Binder variants against the Peptidase A2 domain-containing protein of Nephila pilipes

Target sequence: MVINRLYLSDRTSRSKYLIDTGADVSVIPLTTASQHLPPASLQLFAANGTVISTYGQQLVTLDLGLRRVFKWPFIIAAVSQPIIGADFLRHYGLLVDIRHGRLWTR

Starting minibinder sequence: MLEVKATLLRAFKDSRVVQLIAEDKKTEDIGMRIVAVDKDGNIIRKYYPSQNPTLAKKLKKAYKILKKEGFFKDLFKGKEGEKKVLVN

Modelled complex:
């Protein structure tokens, strides 16, 4: 059994974003630059029910190589990697093609 | 007119956490507001307000419309957790 993960690189920051349709909200990790943010008061939940602390929001401009630049208010959270979730995908009408390992627009 | 999308993020026994998203199509700026509401749709807590004051104002108007239309009450009845509203 093979589990395929789809990642896209932001050409601006060189960071890789996990594309996760099971994540209701798009998140980025807490970093050294973010450590002054207020204590976690909002909790998010992973698909398996694990509680995820949050720390704020950050407007991020992304160049994912999809013929446009995207702006999105990512939630700063206790995660190990940046995740583009369902909120982003629905807002921009993006489709996930697991077979070819890409996102595409309608 | 500006479209605001509301999405239920989490349901607790006595509260619902809802994400509101607005886009200014001219500038492509995105505003987000996350609120926890009680069964009557009153705000219990606000999270991470948008830094864009125009979009923050539109998101506040959207909350008022959603409350008036019964969206938050319906969340406690197990109804659909997603809705779009138009704001001047």
């Amino acid at each position: 059994m093979v589990i395929n993960r789809l990642y896209l690189s932001d050409r601006t920051s060189r960071s890789k974003y996990l594309i996760d349709t099971g994540a209701d909200v798009s998140v980025i990790p807490l970093t050294t630059a973010s450590q002054h943010l207020p204590p976690a008061s909002l909790q998010l939940f992973a698909a398996n029910g694990t509680v995820i602390s949050t720390y704020g929001q950050q407007l991020v401009t992304l160049d994912l190589g999809l013929r446009r630049v995207f702006k999105w208010p990512f939630i700063i959270a206790a995660v190990s990697q940046p995740i583009i979730g369902a909120d982003f995908l629905r807002h921009y009408g993006l489709l996930v093609d697991i077979r070819h390992g890409r996102l595409w627009t309608r | 007119m500006l479209e605001v999308k509301a999405t239920l993020l989490r349901a607790f026994k006595d509260s619902r956490v809802v994400q509101l998203i607005a886009e200014d199509k001219k500038t492509e700026d995105i505003g987000m507001r996350i609120v926890a509401v009680d069964k009557d749709g009153n705000i219990i807590r606000k999270y991470y307000p948008s830094q864009n004051p125009t979009l923050a104002k539109k998101l506040k108007k959207a909350y008022k419309i959603l409350k008036k239309e019964g969206f938050f009450k319906d969340l406690f009845k197990g109804k659909e957790g997603e809705k779009k509203v138009l704001v001047n």

Every structure and binding outcome described here was predicted by computation, and none was measured.

In trial 1, with M to G at position 32 and Y to L at position 48, the binder was predicted to bind less avidly than its parent, the starting design. Glycine gave up M32's packing against target Q57, P73 and I75. Leucine touched target G56 but lost Y48's hydrogen bonds to target T54, Y55 and Q57. Either substitution could have been responsible.

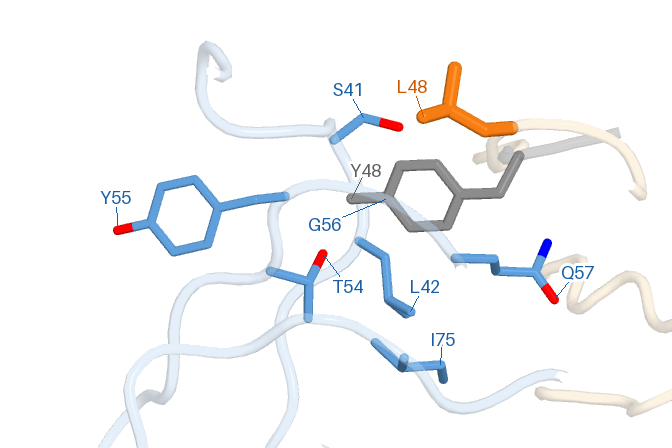
Y to L at position 48, with the old side chain gray, the new one orange and target residues, including T54, Y55 and G56, blue. Dashes in these pictures mark polar contacts in a single prediction; the text counts only contacts that most of the models share.

What T to I at position 7 and Y to E at position 48 produced in trial 2 was weaker predicted binding. Isoleucine settled against target R90, but glutamate found no lasting partner where the tyrosine had covered target L42 and T54 to Q57. The two effects could not be separated.

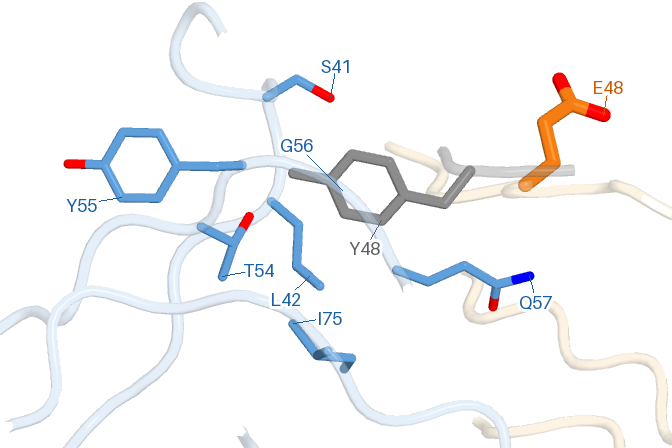
Y to E at position 48, with target L42 and T54 to Q57.

For this binder, E to L at position 23 hindered predicted binding in trial 3. Leucine still lay against target H91 but could not hydrogen-bond to it as glutamate had, which suggested that this histidine preferred a polar partner.

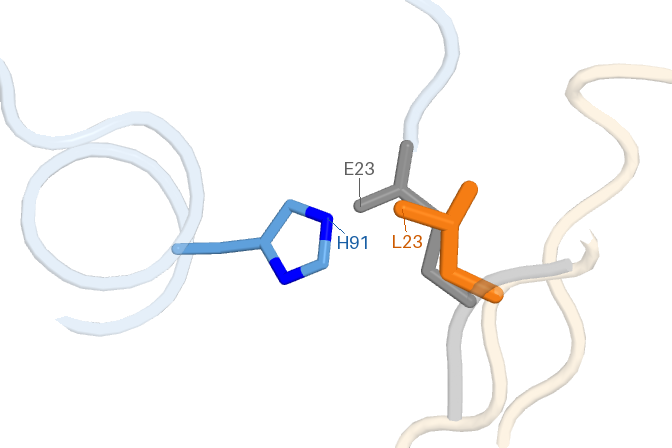
E to L at position 23, with target H91.

For the trial 4 variant, V to A at position 17 with S to F at position 50, the computed strength of binding persisted. The old residues had only grazed target L42 and Q57, respectively, and neither replacement engaged the target, so both positions seemed peripheral.

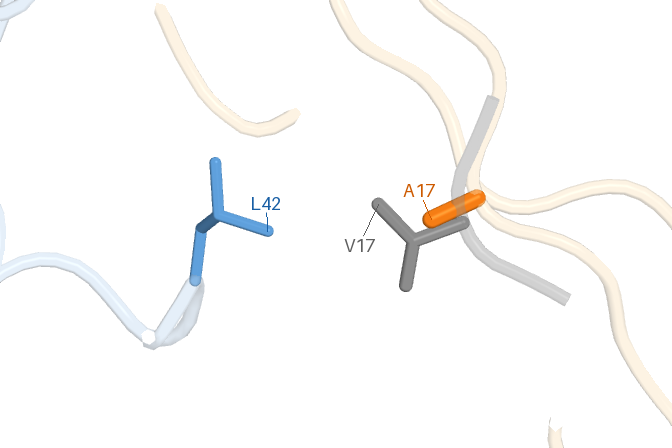
V to A at position 17, with target L42.

The call for Y to T at position 48, in trial 5, was that predicted binding stayed flat. Threonine kept none of the tyrosine's contacts, but neighboring binder Y47 picked up target A40 and G56, including a hydrogen bond to the G56 backbone. That rearrangement may have compensated.

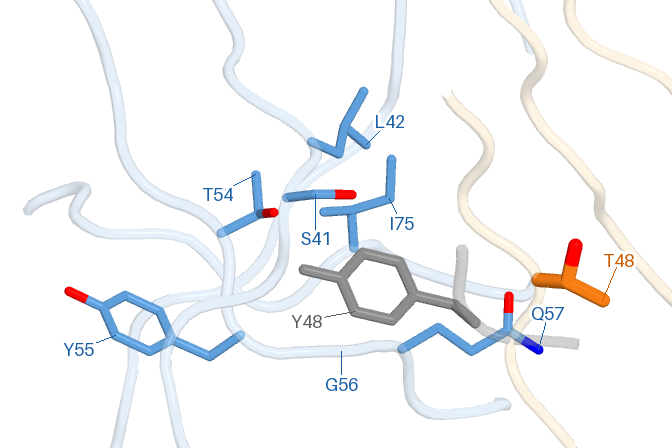
Y to T at position 48, with target L42 and T54 to Q57.

In the presence of I to Y at position 21, in trial 6, modelled binding appeared greatly diminished. Tyrosine retained isoleucine's contact with target W72 and added a hydrogen bond to target H91, but the binder shifted, and its Q19 and E23 lost their hydrogen bonds to target D87 and H91. The ring was probably too bulky for this site.

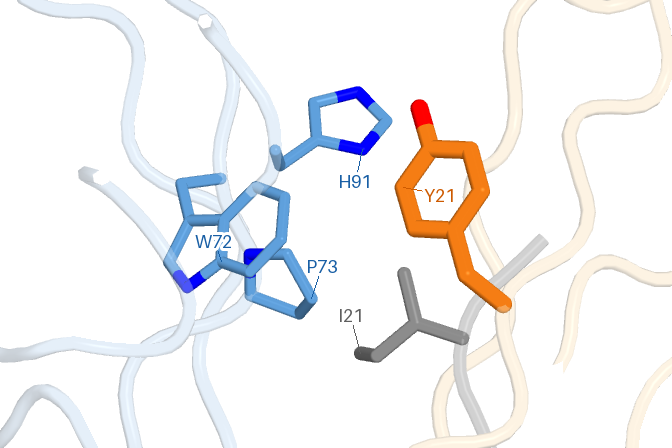
I to Y at position 21, with target W72, P73 and H91.

With T to R at position 27 and M to I at position 32, the trial 7 binder was expected to bind far less avidly. The backbone hydrogen bond from binder position 27 to target K71 disappeared. Isoleucine still met target Q57 and P73 but missed I75, perhaps because its branched side chain lacked methionine's reach. Neither substitution was tested alone.

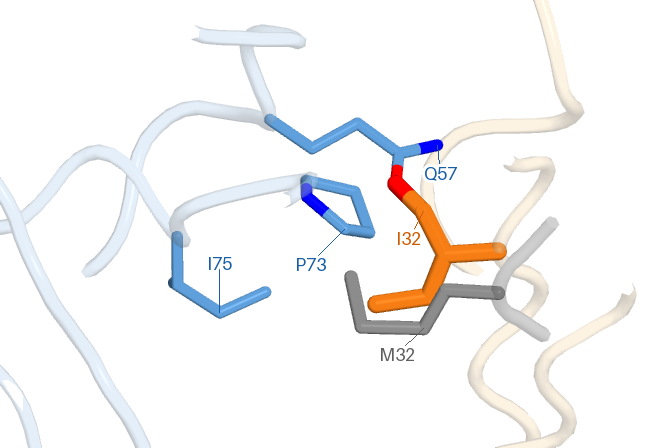
M to I at position 32, with target Q57, P73 and I75.

What A to Q at position 36 and Y to L at position 47 produced in trial 8 was much tighter predicted binding. Glutamine only brushed target L42, where alanine had made no contact. Leucine nestled against target G56 and I75, whereas tyrosine had rested on S41 and L42. Binder I34 also reached target I75, and the backbones of binder M32 and K46 gained hydrogen bonds to target Q57 and S41. The smaller leucine may have let the strands seat more closely, although a contribution from glutamine could not be excluded. This variant became the parent.

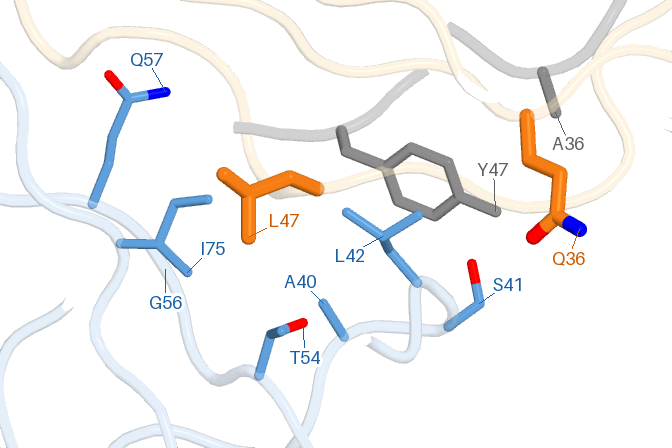
Y to L at position 47 and A to Q at position 36, with target S41, L42, G56 and I75.

For this new parent, M to F at position 32 with P to S at position 49 severely hindered predicted binding in trial 9. Phenylalanine touched the same target residues as methionine but lost the backbone hydrogen bond to target Q57, while serine gained one. Binder Q19 parted from target D87, and binder I34 from target I75. A rigid ring or a loop loosened by losing proline could have disturbed the fit.

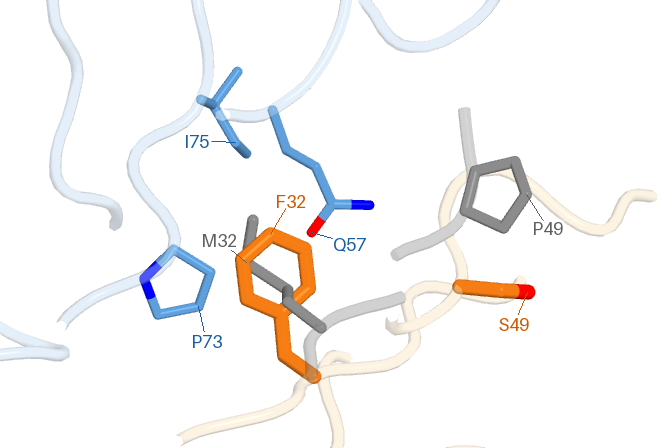
M to F at position 32 and P to S at position 49, with target Q57, P73 and I75.

For the trial 10 variant, M to I at position 32 with K to L at position 46, the computed strength of binding shrank sharply. Isoleucine lay against target W72 and P73, away from Q57 and I75, and leucine lacked K46's backbone hydrogen bonds to target S41 and L42. The whole binder moved, also losing its L9 contact with target V25. Either substitution might have caused the displacement.

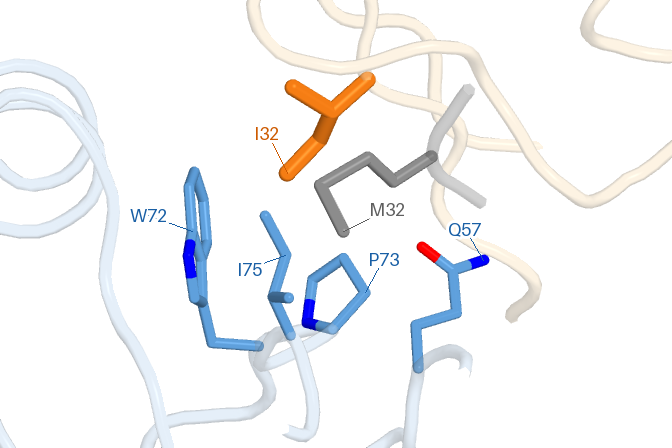
M to I at position 32, with target Q57, W72, P73 and I75.

The prediction for L to F at position 9, in trial 11, was that binding stayed flat. The ring kept leucine's contact with target V25 and extended to D24 and L44. The site apparently had room for a larger hydrophobic group without rewarding it.

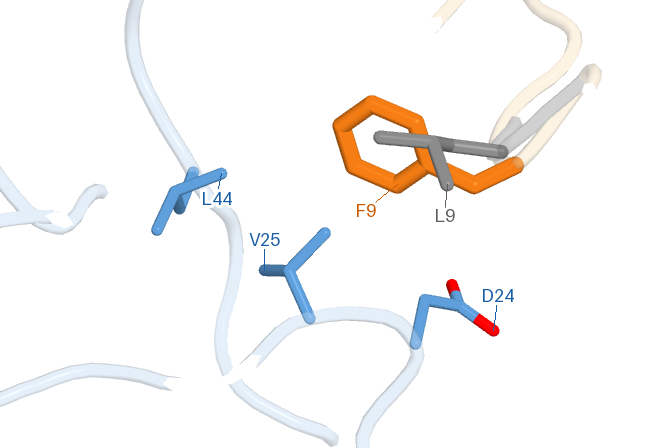
L to F at position 9, with target D24, V25 and L44.

In the presence of Y to F at position 48 and Q to M at position 51, in trial 12, modelled binding appeared unaffected. In this parent, binder Y48 hydrogen-bonded to the backbone of target P38 and P39. Phenylalanine preserved the ring's packing without those bonds, implying that the hydroxyl was dispensable. Methionine lost only a glancing contact with target Q57.

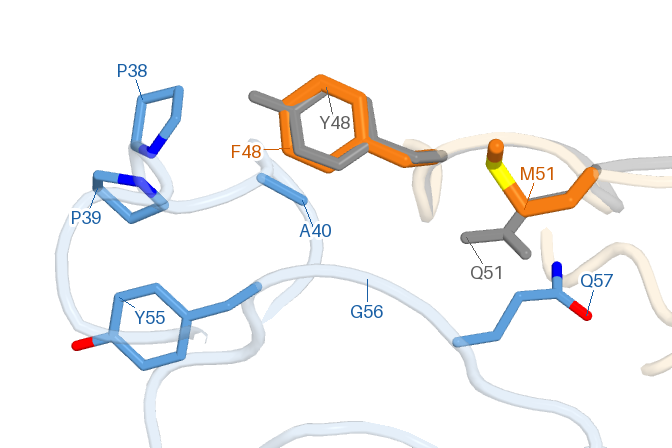
Y to F at position 48 and Q to M at position 51, with target P38, P39 and Q57.

With E to W at position 28 and K to M at position 46, the trial 13 binder was predicted to bind far less avidly. Tryptophan leaned on target V69, replacing an acid that had lightly touched target K71. Methionine, like leucine before it, lost the backbone hydrogen bonds to target S41 and L42. Lysine may have helped position that binder strand, but its role was not isolated.

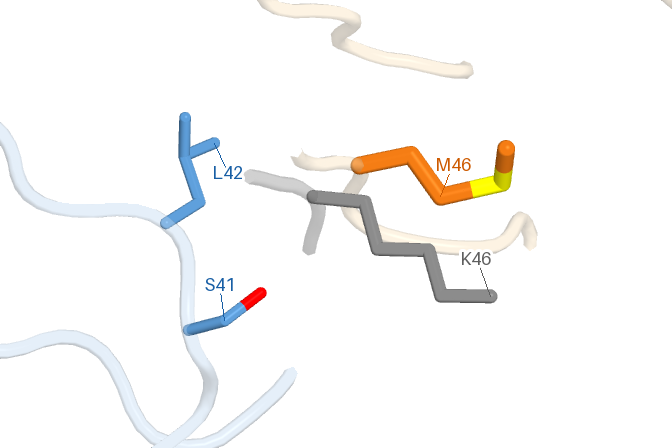
K to M at position 46, with target S41 and L42.

What I to Q at position 21 and D to T at position 29 produced in trial 14 was much weaker predicted binding. The binder could not be placed reliably, so no new contacts could explain the result. Binder D29 had scarcely met target L59, making the loss of a hydrophobic partner for target W72 the likelier, though unproven, cause.

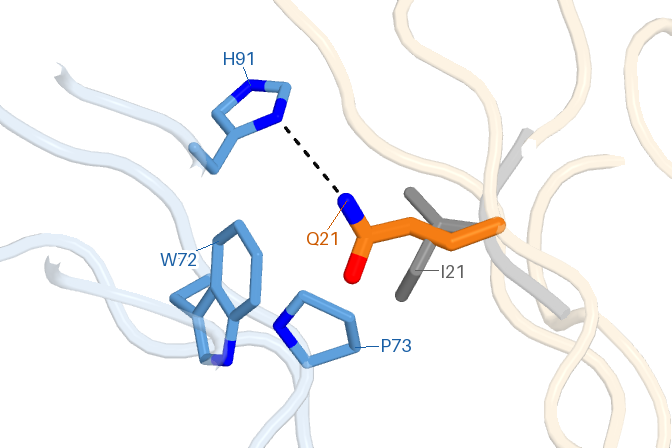
I to Q at position 21, with target W72, P73 and H91.

For this binder, L to F at position 47 hindered predicted binding in trial 15. Phenylalanine left target G56 and I75 for S41 and L42, where tyrosine had once sat. Binder K46 lost its backbone hydrogen bonds to those same residues, and binder I34 lost target I75. Because binder Q36 was still present, this supported a real advantage for leucine over an aromatic ring.

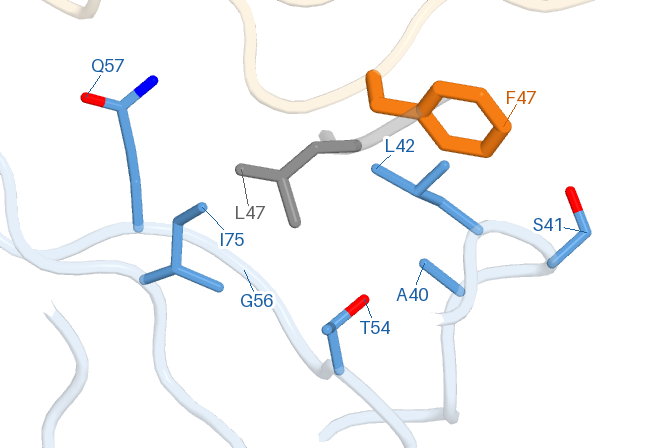
L to F at position 47, with target S41, L42, G56 and I75.

The call for Y to E at position 48, in trial 16, was that predicted binding went up, and the substitution was kept. Glutamate shed the tyrosine's side-chain contacts, retaining only the backbone hydrogen bond to target Q57, while binder E28 gained a salt bridge to target K71. The local contacts did not explain the gain. The same substitution had belonged to a poorer variant in trial 2, but alongside binder I7 and on a different parent.

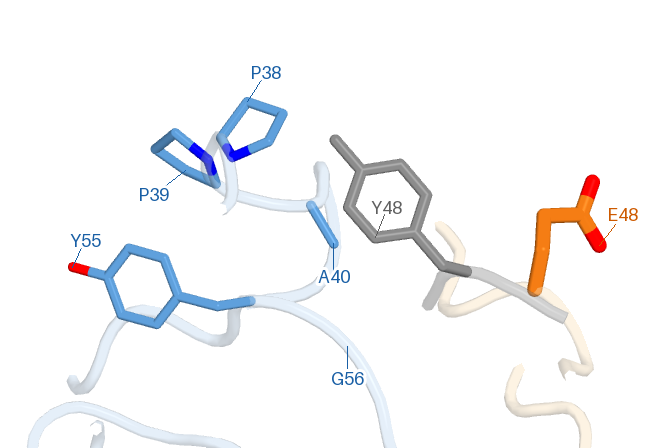
Y to E at position 48, with target P38, P39, A40, Y55 and G56.

The trial 16 variant was the best overall, with predicted binding far stronger than that of the start. It carried A to Q at position 36, Y to L at position 47 and Y to E at position 48.

Final sequence: MLEVKATLLRAFKDSRVVQLIAEDKKTEDIGMRIVQVDKDGNIIRKLEPSQNPTLAKKLKKAYKILKKEGFFKDLFKGKEGEKKVLVN

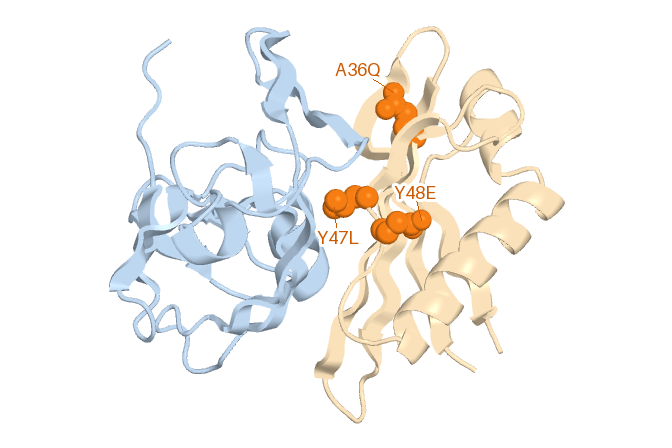
The final complex, with the target pale blue, the binder pale orange and the side chains that differ from the start as orange spheres.

The predictions favored aliphatic side chains over the target's hydrophobic surface: binder I21 and I30 against target W72, binder M32 across target Q57, P73 and I75, and binder I34 and L47 against target L42 and I75. Around these, the best design held hydrogen bonds from binder Q19 and E23 to target D87 and H91, and a salt bridge from binder E28 to target K71. Its backbone bonded to target S41 and L42 at position 46, and to target Q57 at positions 32 and 48.

The predictions argued against aromatic rings at binder positions 21 and 47 and against leucine at 23. Every variant that replaced binder M32 or K46 also fared worse, as did the one with glutamine at 21, though always alongside another substitution. Binder positions 9, 17, 50 and 51 tolerated the substitutions tried. Position 48 did not need its well-connected ring, and glutamate was favored there once Q36 and L47 were in place.